# Mutating a nanobody against MoaE

The target is molybdenum cofactor biosynthesis protein MoaE from a Vulcanimicrobiota bacterium.

Target sequence: MNSVLELVDIVYEPIDPGRLEATRRPCDGAAVTFFGRVRGYADDARSIAALSYESYEPMARAELGAIAREARERYGDVNVAIVHRVGDVLPGEISVGIVVSAAHRAAAFDACRYAIEEVKRRAPIWKKERYADGASAWKENSAP

Starting nanobody, numbered sequentially rather than by an antibody scheme: EVQLVESGGGLVQAGGSLRLSCVASGIDISGHALAWYRQPPGNERDWVATIVLSRTYYADSVKGRFTVSRDNAKNTLYLQMNSLEPEDTATYYCWDFDAKIWGQGTLVTVSS

Predicted starting complex, target first:
Amino acid sequence: MNSVLELVDIVYEPIDPGRLEATRRPCDGAAVTFFGRVRGYADDARSIAALSYESYEPMARAELGAIAREARERYGDVNVAIVHRVGDVLPGEISVGIVVSAAHRAAAFDACRYAIEEVKRRAPIWKKERYADGASAWKENSAP
Amino acid sequence: EVQLVESGGGLVQAGGSLRLSCVASGIDISGHALAWYRQPPGNERDWVATIVLSRTYYADSVKGRFTVSRDNAKNTLYLQMNSLEPEDTATYYCWDFDAKIWGQGTLVTVSS
């Protein structure tokens, strides 16, 4: 059984994909990466200027940690890194990054899917879309 | 004049219940993200609960005991507080994320 490297964080600066990928262990033969990125256009085609994420960070960190631990309990020897950005996130930038690594691909996929779905379901992180015309609207997470 | 006014606070014994209201005037809070915070005596203001669209979020310390809700027709945010504990003693404030305004607060005192 290999050591577990856990990275969970809430950040205001742009997410560095290399920080997440550095958590992969030498024994891991597979990795799955999920990046949520801010789209340039809303579902109704309005041009997005930014997404503004608000959060209660101490609880958000605790929830991310709990999700990572649950993924290991459910899917075995996986390594899970989760970083969520808060504040203003511009189109094309990463709002949430997850890297799951494991010996083999099935566990990596399953744990990564679990992690992102649980982040969206239970982390106290909420977003407002700001549009080029100055309007804004709070948005719920999309269906899986 | 845009205002948020909390009411419903008071003295209650441990195990009791209270319902707080936050009535907005001068602004329509429909579609806004709204929250309750509380400030225990001598401490900083702590987050309690948020309501955004159909979703609600709660601090761990209040999960299962407190329920946030809203009535857009009455322009009002609510906090139902059950199974109150002395540690819930605080001044409770409502916050509007869109308008970036606080209410004036309502004091809740939970006696043991």
């Amino acid at each position: 059984m290999n050591s577990v490297l856990e990275l969970v964080d809430i950040v205001y600066e742009p997410i560095d994909p290399g920080r997440l990928e550095a958590t992969r262990r030498p024994c891991d033969g597979a990795a799955v990466t999920f990046f949520g990125r801010v789209r340039g256009y809303a579902d109704d085609a309005r041009s997005i200027a930014a997404l503004s994420y608000e959060s209660y960070e101490p609880m958000a960190r605790a929830e991310l940690g709990a999700i990572a631990r649950e993924a290991r309990e459910r899917y075995g020897d996986v390594n899970v890194a989760i970083v969520h950005r808060v504040g203003d996130v511009l189109p094309g930038e990463i709002s949430v990054g997850i890297v799951v690594s494991a010996a083999h691909r099935a566990a990596a996929f399953d744990a990564c899917r679990y992690a992102i779905e649980e982040v969206k379901r239970r982390a106290p992180i909420w977003k407002k879309e700001r549009y080029a015309d100055g309007a804004s609207a709070w948005k719920e997470n999309s269906a899986p | 004049e845009v205002q948020l006014v909390e009411s419903g606070g008071g003295l209650v014994q441990a195990g009791g219940s209270l319902r707080l209201s936050c009535v907005a005037s001068g602004i329509d809070i429909s579609g806004h993200a709204l929250a309750w915070y509380r400030q225990p005596p001598g401490n900083e203001r702590d987050w309690v609960a948020t309501i955004v669209l159909s979703r609600t979020y709660y601090a761990d310390s209040v999960k299962g005991r407190f329920t946030v809700s809203r009535d857009n027709a009455k322009n009002t945010l609510y906090l139902q507080m059950n199974s109150l504990e002395p540690e819930d003693t605080a001044t409770y404030y409502c916050w509007d994320f869109d308008a970036k305004i606080w209410g004036q607060g309502t004091l809740v005192t939970v006696s043991s």

All structures and binding outcomes here are computational predictions, not experimental measurements.

## Thr50Ser and Asp98Glu

With Thr50Ser and Asp98Glu, the modelled complex seems more loosely bound. In the parent, CDR2's Thr50 rests on target Trp126, while CDR3's Asp98 forms a salt bridge with target Lys128 and both hydrogen-bonds to and lies against target Trp138. The variant has no reliable pose. Losing a methyl group or pushing the carboxylate farther out could each spoil the fit, so even conservative swaps carry risk.

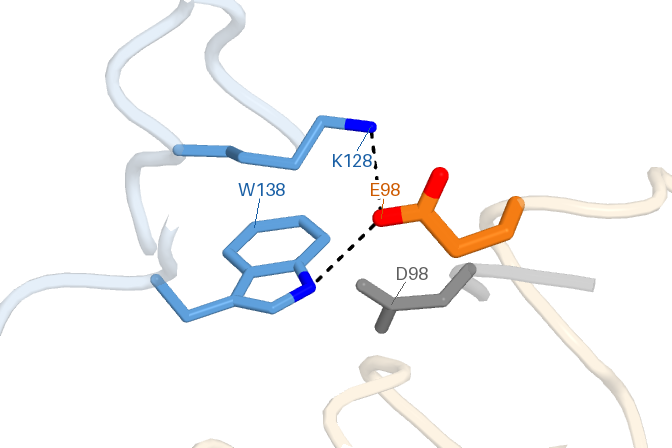
Asp98Glu beside target Lys128 and Trp138, with the old side chain gray, the new one orange and target residues blue. Throughout, dashed lines are the polar contacts of just the one model drawn; the text goes by what most predictions agree on, which may be fewer bonds.

## Tyr57Ser and Tyr58Ile

Predicted affinity after Tyr57Ser and Tyr58Ile in CDR2 is reduced, and the model cannot place the binder with confidence. The parent's Tyr57 covers target Pro124 and Trp126, whereas Tyr58 only grazes target Met59. I suspect the missing ring at 57, since serine offers little surface to those residues, but the two mutations aren't separated.

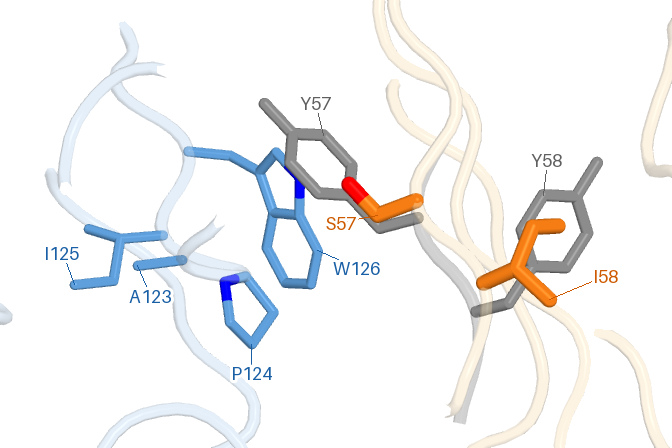
Tyr57Ser and Tyr58Ile near target Ala123, Pro124, Ile125 and Trp126.

## Leu53Val

The model estimates that Leu53Val boosts binding greatly. This CDR2 side chain touches target Trp138, Lys139 and Glu140 both before and after, so its own contacts don't explain the gain. Elsewhere, binder Lys100 picks up a salt bridge with target Glu54. Perhaps the shorter side chain lets the nanobody settle a little differently. This variant becomes the parent.

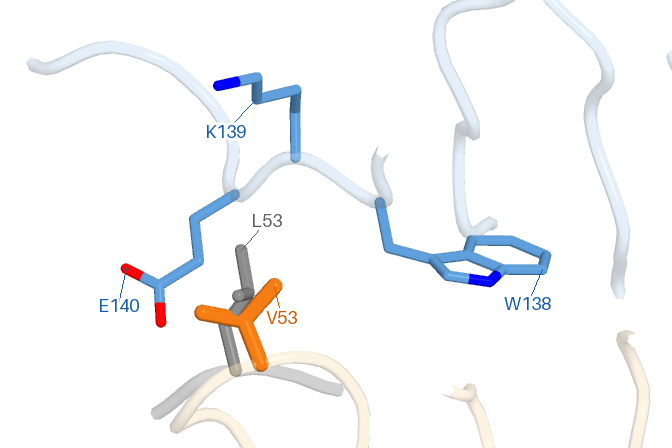
Leu53Val next to target Trp138, Lys139 and Glu140.

## Val52Asn

With Val52Asn, the predicted complex seems much more loosely bound. The parent's Val52, in CDR2, sits against both target Trp126 and Trp138, and the asparagine version yields no trustworthy pose. The size change is small, so polarity is the likely problem: an amide gives up water to enter a nonpolar site and may find no replacement hydrogen bonds.

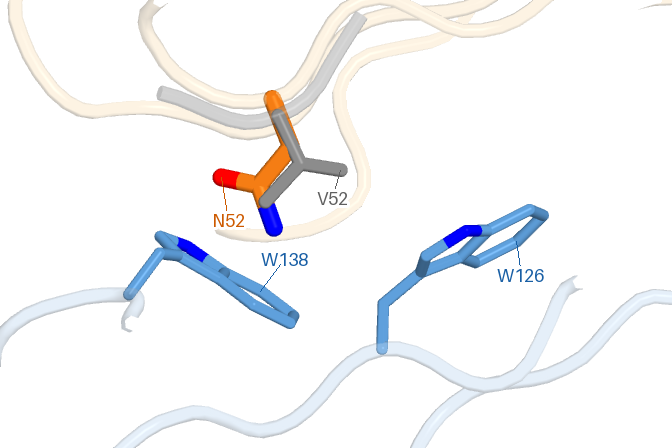
Val52Asn laid onto the parent's pose, with target Trp126 and Trp138.

## Arg55His and Ala59Val

Computed affinity after Arg55His and Ala59Val in CDR2 is essentially unchanged. The parent's Arg55 hydrogen-bonds to the backbone of target Arg121 and leans on target Glu140. His55 keeps leaning on Glu140 and hydrogen-bonds to it instead, which may be an even trade. Binder residue 59 just brushes target Met59 either way. The Leu53Val design stays as the parent.

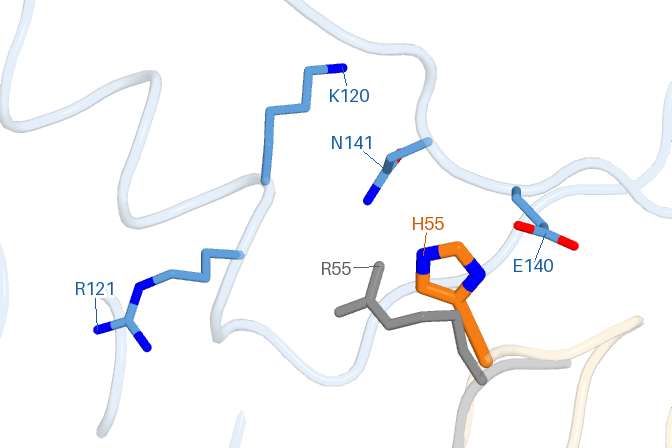
Arg55His among target Lys120, Arg121, Glu140 and Asn141.

## Gly31Asp, Val53Glu and Phe97Tyr

Our model estimates that Gly31Asp, Val53Glu and Phe97Tyr together diminish binding sharply, leaving the pose uncertain. In the parent, CDR1's Gly31 skims target Trp138, Val53 meets target Trp138, Lys139 and Glu140, and CDR3's Phe97 lies against target Glu54, Trp126 and Trp138. A new carboxylate at 53 could be repelled by Glu140, although any of the three might contribute.

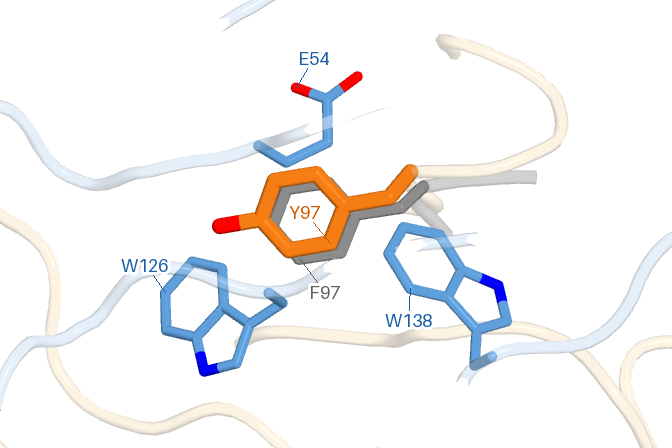
Phe97Tyr with target Glu54, Trp126 and Trp138.

## Val52Asn and Phe97Tyr

With Val52Asn and Phe97Tyr, the complex seems far looser in the prediction, and no dependable pose emerges. Both parent residues contact target Trp126 and Trp138, and both replacements add polarity. Val52Asn already causes a large predicted loss alone, so this says little about tyrosine at 97 beyond its failure to rescue the asparagine.

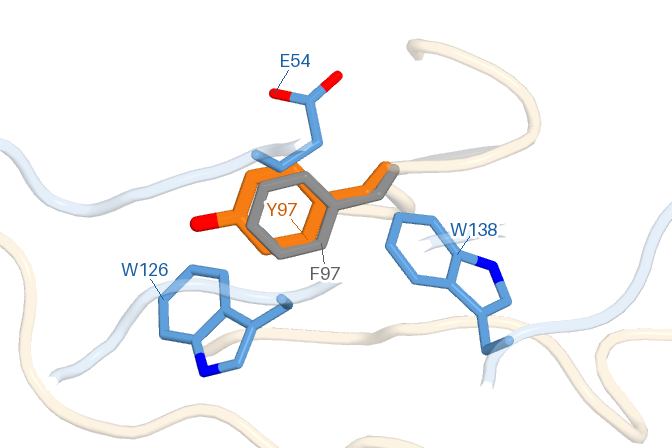
Phe97Tyr superimposed on the parent's pose, beside target Glu54, Trp126 and Trp138.

## Val52Asn, Arg55Lys and Phe97Tyr

Expected affinity after Val52Asn, Arg55Lys and Phe97Tyr is greatly reduced, again without a settled pose. Lysine keeps the charge of the binder's Arg55 and could in principle still reach the backbone of target Arg121. However, Asn52 again replaces a nonpolar contact with the target's tryptophans, which probably masks whatever the other two mutations do.

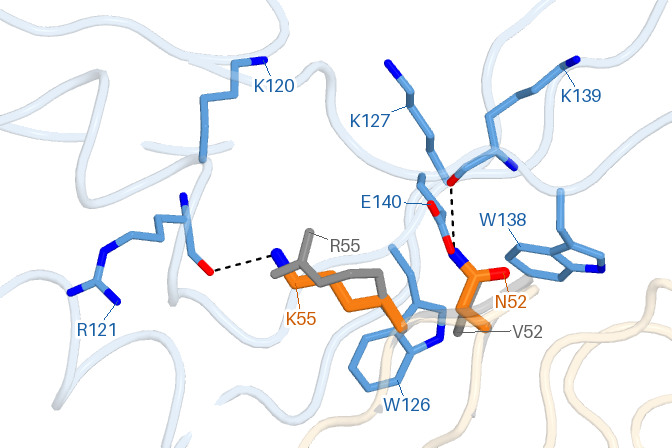
Val52Asn and Arg55Lys near target Arg121, Trp126, Trp138 and Glu140.

## Val52Tyr, Arg55Leu and Tyr57Lys

The model estimates that Val52Tyr, Arg55Leu and Tyr57Lys diminish binding severely. With no credible pose, we can only reason from the parent's CDR2. Tyrosine may be too bulky where Val52 meets the target's tryptophans, leucine's side chain cannot hydrogen-bond to the backbone of target Arg121, and lysine removes the ring covering target Pro124 and Trp126.

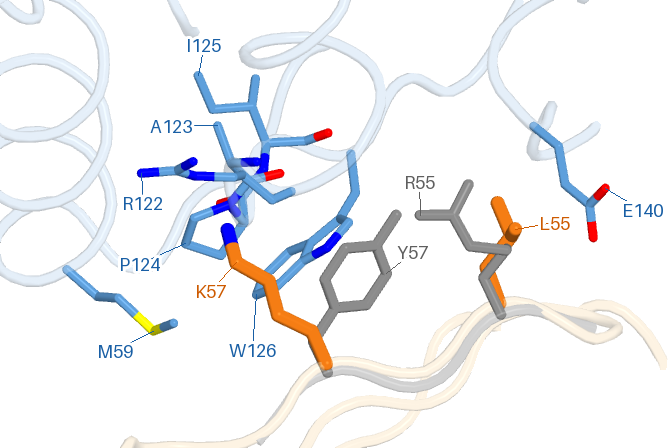
Tyr57Lys and Arg55Leu overlaid on the parent's pose, with target Pro124, Trp126 and Glu140.

## Gly31Asp, Ala33Ile and Thr50Pro

With Gly31Asp, Ala33Ile and Thr50Pro, the modelled complex seems much more loosely bound. Binder residue 31 goes from a glancing contact to a backbone hydrogen bond with target Trp138. In CDR1, Ile33 reaches target Trp126 as well as the Trp138 that alanine touches, and Pro50 stays on Trp126. Binder Tyr57 also gains contacts with target Met59 and Ala123.

Against that, binder Val52 and Phe97 lose Trp138, and Arg55 comes off target Glu140. Proline may distort the strand leading into CDR2, but the contacts don't identify a culprit.

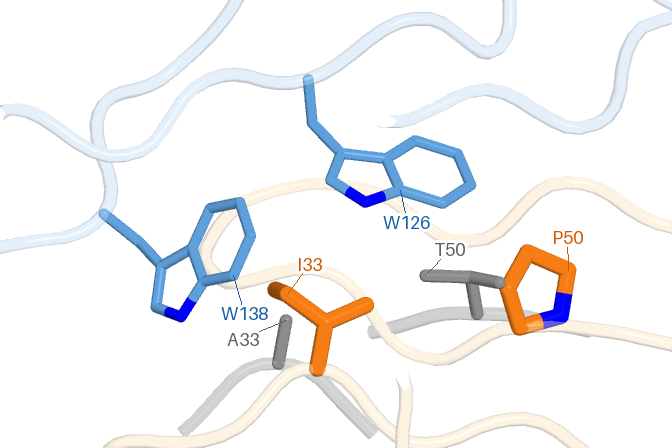
Ala33Ile and Thr50Pro against target Trp126 and Trp138.

## Ala33Thr and Phe97Leu

Predicted affinity after Ala33Thr and Phe97Leu falls steeply, and the binder's placement becomes unreliable. The parent's Ala33 touches target Trp138, and Phe97 spans target Glu54, Trp126 and Trp138. Threonine brings a hydroxyl into this largely aromatic area, while leucine lacks phenylalanine's flat face. Either could be costly.

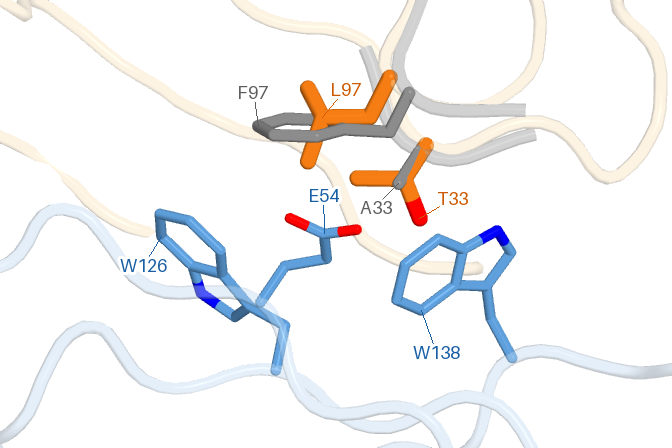
Phe97Leu and Ala33Thr by target Glu54, Trp126 and Trp138.

## Gly31Thr, Ala33Leu and Ser54Thr

Our model estimates that Gly31Thr, Ala33Leu and Ser54Thr boost binding. Thr31 is as marginal to target Trp138 as glycine is, and CDR2's Thr54 retains serine's backbone and side-chain hydrogen bonds to target Glu140. The visible change is at 33, where leucine extends beyond Trp138 to target Glu54 and Trp126.

Binder Val52, Val53 and Phe97 all lose touch with Trp138, so Leu33 may be taking over that surface. It is a plausible source of the gain, though never tested alone. All three mutations carry forward into the new parent.

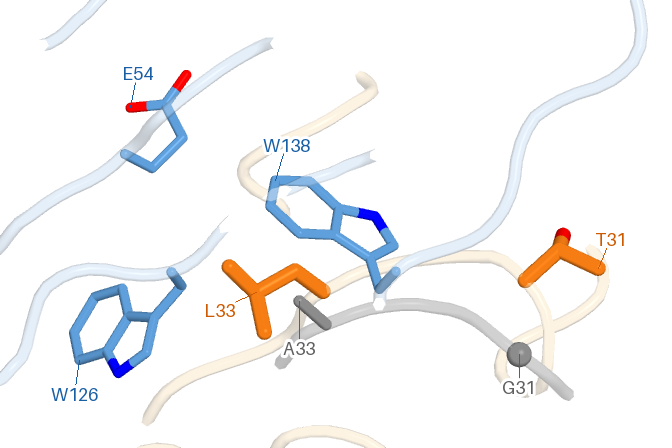
Ala33Leu and Gly31Thr with target Glu54, Trp126 and Trp138.

## Phe97Ala

With Phe97Ala, the computed complex seems far more loosely bound. The parent's ring rests on target Glu54 and Trp126, while alanine makes no lasting contact with the target. Binder Val52 and Val53 regain target Trp138, evidently without compensating. Because this is a single mutation, it is good evidence that the ring at 97 supplies important packing.

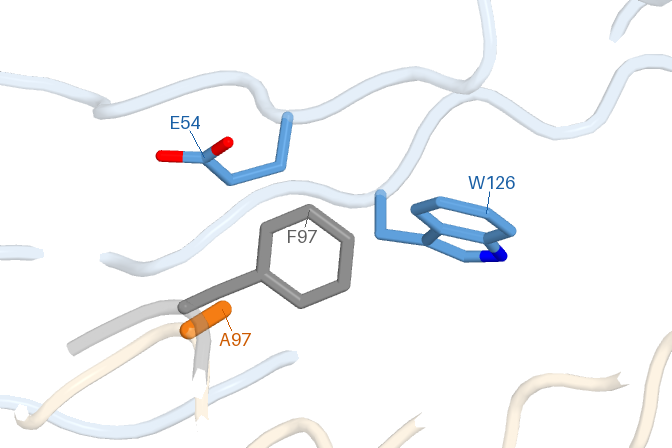
Phe97Ala facing target Glu54 and Trp126.

## Asp98Ser

Modelled affinity after Asp98Ser is greatly reduced. Serine still hydrogen-bonds to target Trp138, but it loses aspartate's packing against that residue and the salt bridge with target Lys128. Binder Val53 picks up target Lys139, to little apparent benefit. A hydrogen bond alone seems insufficient here, and the charge pairing is probably much of what aspartate provides.

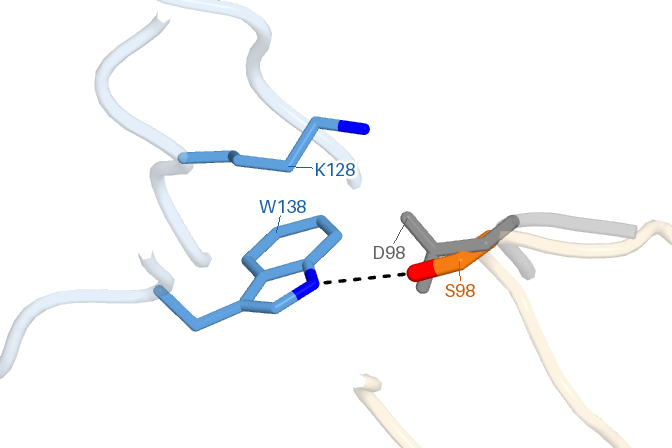
Asp98Ser next to target Lys128 and Trp138.

## Arg55Lys and Phe97Tyr

The model estimates that Arg55Lys and Phe97Tyr boost binding. Like arginine, Lys55 hydrogen-bonds to the backbone of target Arg121, lies against target Glu140 and bonds to it through its own backbone. Tyr97 keeps phenylalanine's contacts with target Glu54 and Trp126. Nothing in those contacts accounts for the improvement or assigns it to either mutation.

Both appeared earlier alongside Val52Asn on a different parent, which suggests that a poor combination can hide useful changes. This variant is now the parent.

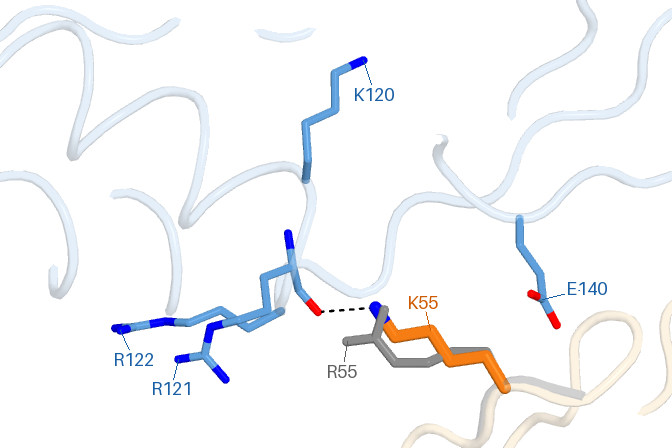
Arg55Lys among target Lys120, Arg121, Arg122 and Glu140.

## Tyr57Arg and Ala59Val

With Tyr57Arg and Ala59Val, the predicted complex seems much looser. Arg57 exchanges tyrosine's packing on target Pro124 and Trp126 for hydrogen bonds to the backbone of target Arg121, Arg122 and Ala123. Val59 now reaches target Met59, which alanine doesn't steadily touch.

The binder appears to shift. Its framework residues Tyr37 and Arg45 meet target Tyr56, Val52 swaps target Trp126 for Trp138, and target Glu140 loses both the Val53 contact and the hydrogen bond from Thr54's backbone. Since Ala59Val was tolerated alongside Arg55His, the lost ring is the likelier cause.

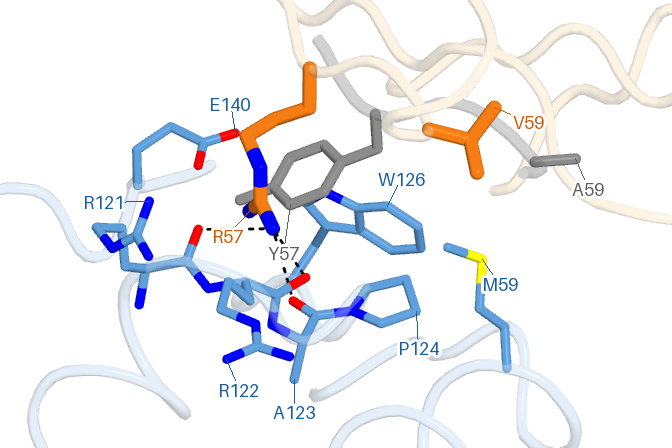
Tyr57Arg and Ala59Val with target Met59, Arg121, Arg122, Ala123, Pro124 and Trp126.

## Thr54Val and Lys100Ile

Expected affinity after Thr54Val and Lys100Ile drops sharply. Valine resembles threonine in shape but has no hydroxyl, so binder residue 54 keeps only its backbone hydrogen bond to target Glu140. In CDR3, Ile100 gives up lysine's salt bridge with target Glu54 and makes no stable contact in return. Binder Tyr97 also slips off target Trp126. Both mutations take a polar partner from a target carboxylate, and both may contribute.

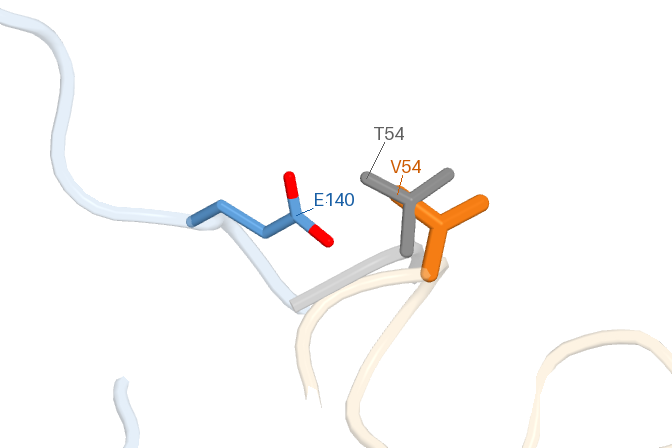
Thr54Val beside target Glu140.

## Leu33Phe, Tyr57Ile and Asp98Tyr

Our model estimates that Leu33Phe, Tyr57Ile and Asp98Tyr diminish binding greatly, and it finds no convincing pose. Phenylalanine may crowd the space Leu33 fills among target Glu54, Trp126 and Trp138. Isoleucine removes the ring over target Pro124, and tyrosine cannot form Asp98's salt bridge with target Lys128. The parent is kept.

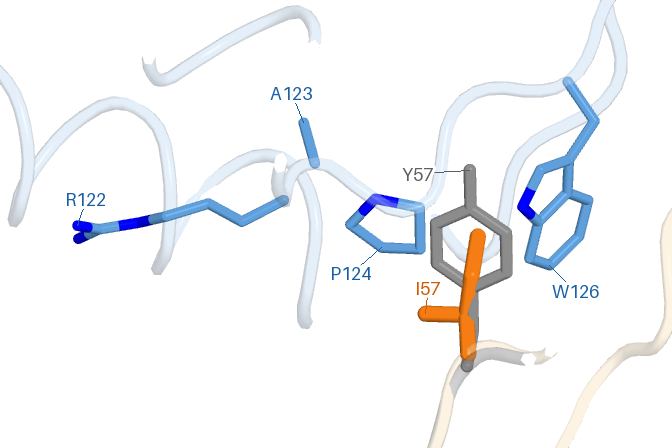
Tyr57Ile placed on the parent's pose, near target Arg122, Ala123, Pro124 and Trp126.

## The resulting design

The best design carries Gly31Thr, Ala33Leu, Leu53Val, Ser54Thr, Arg55Lys and Phe97Tyr. It is predicted to bind far better than the starting nanobody, with a confidently modelled interface.

Final sequence: EVQLVESGGGLVQAGGSLRLSCVASGIDISTHLLAWYRQPPGNERDWVATIVVTKTYYADSVKGRFTVSRDNAKNTLYLQMNSLEPEDTATYYCWDYDAKIWGQGTLVTVSS

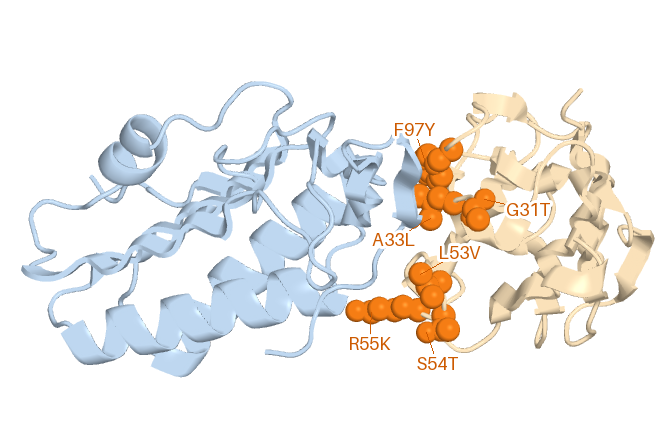
The whole final complex, with the target pale blue, the binder pale orange and side chains that differ from the start as orange spheres.

## What this target wants from a binder

The predictions favor close packing around the target's strand residues Trp126 and Trp138. Binder Leu33 touches both, while Trp47, Thr50, Val52, Tyr57 and Tyr97 gather on Trp126. Framework Trp47, never mutated, also covers target Tyr56 and Met59. Keep a compact nonpolar residue at 52, an aromatic ring at 97 and tyrosine at 57. Valine is preferred to leucine at 53, and leucine suits 33, although that evidence comes from a combination.

Around this core, the model favors matched polar partners on the binder: Asp98 for target Lys128, Lys100 for target Glu54, a hydroxyl at 54 for target Glu140, and a hydrogen-bonding side chain at 55, where lysine, arginine and histidine all appear workable.

The clearest things to avoid, each predicted to be very costly alone, are asparagine at 52, alanine at 97 and serine at 98. Every variant that replaces Tyr57 or Thr50 also fares worse, though always with other mutations present. New hydrogen bonds or extra hydrophobic bulk are no guarantee of better predicted binding, and the favored changes mostly refine the fit while preserving the aromatic core and its polar partners.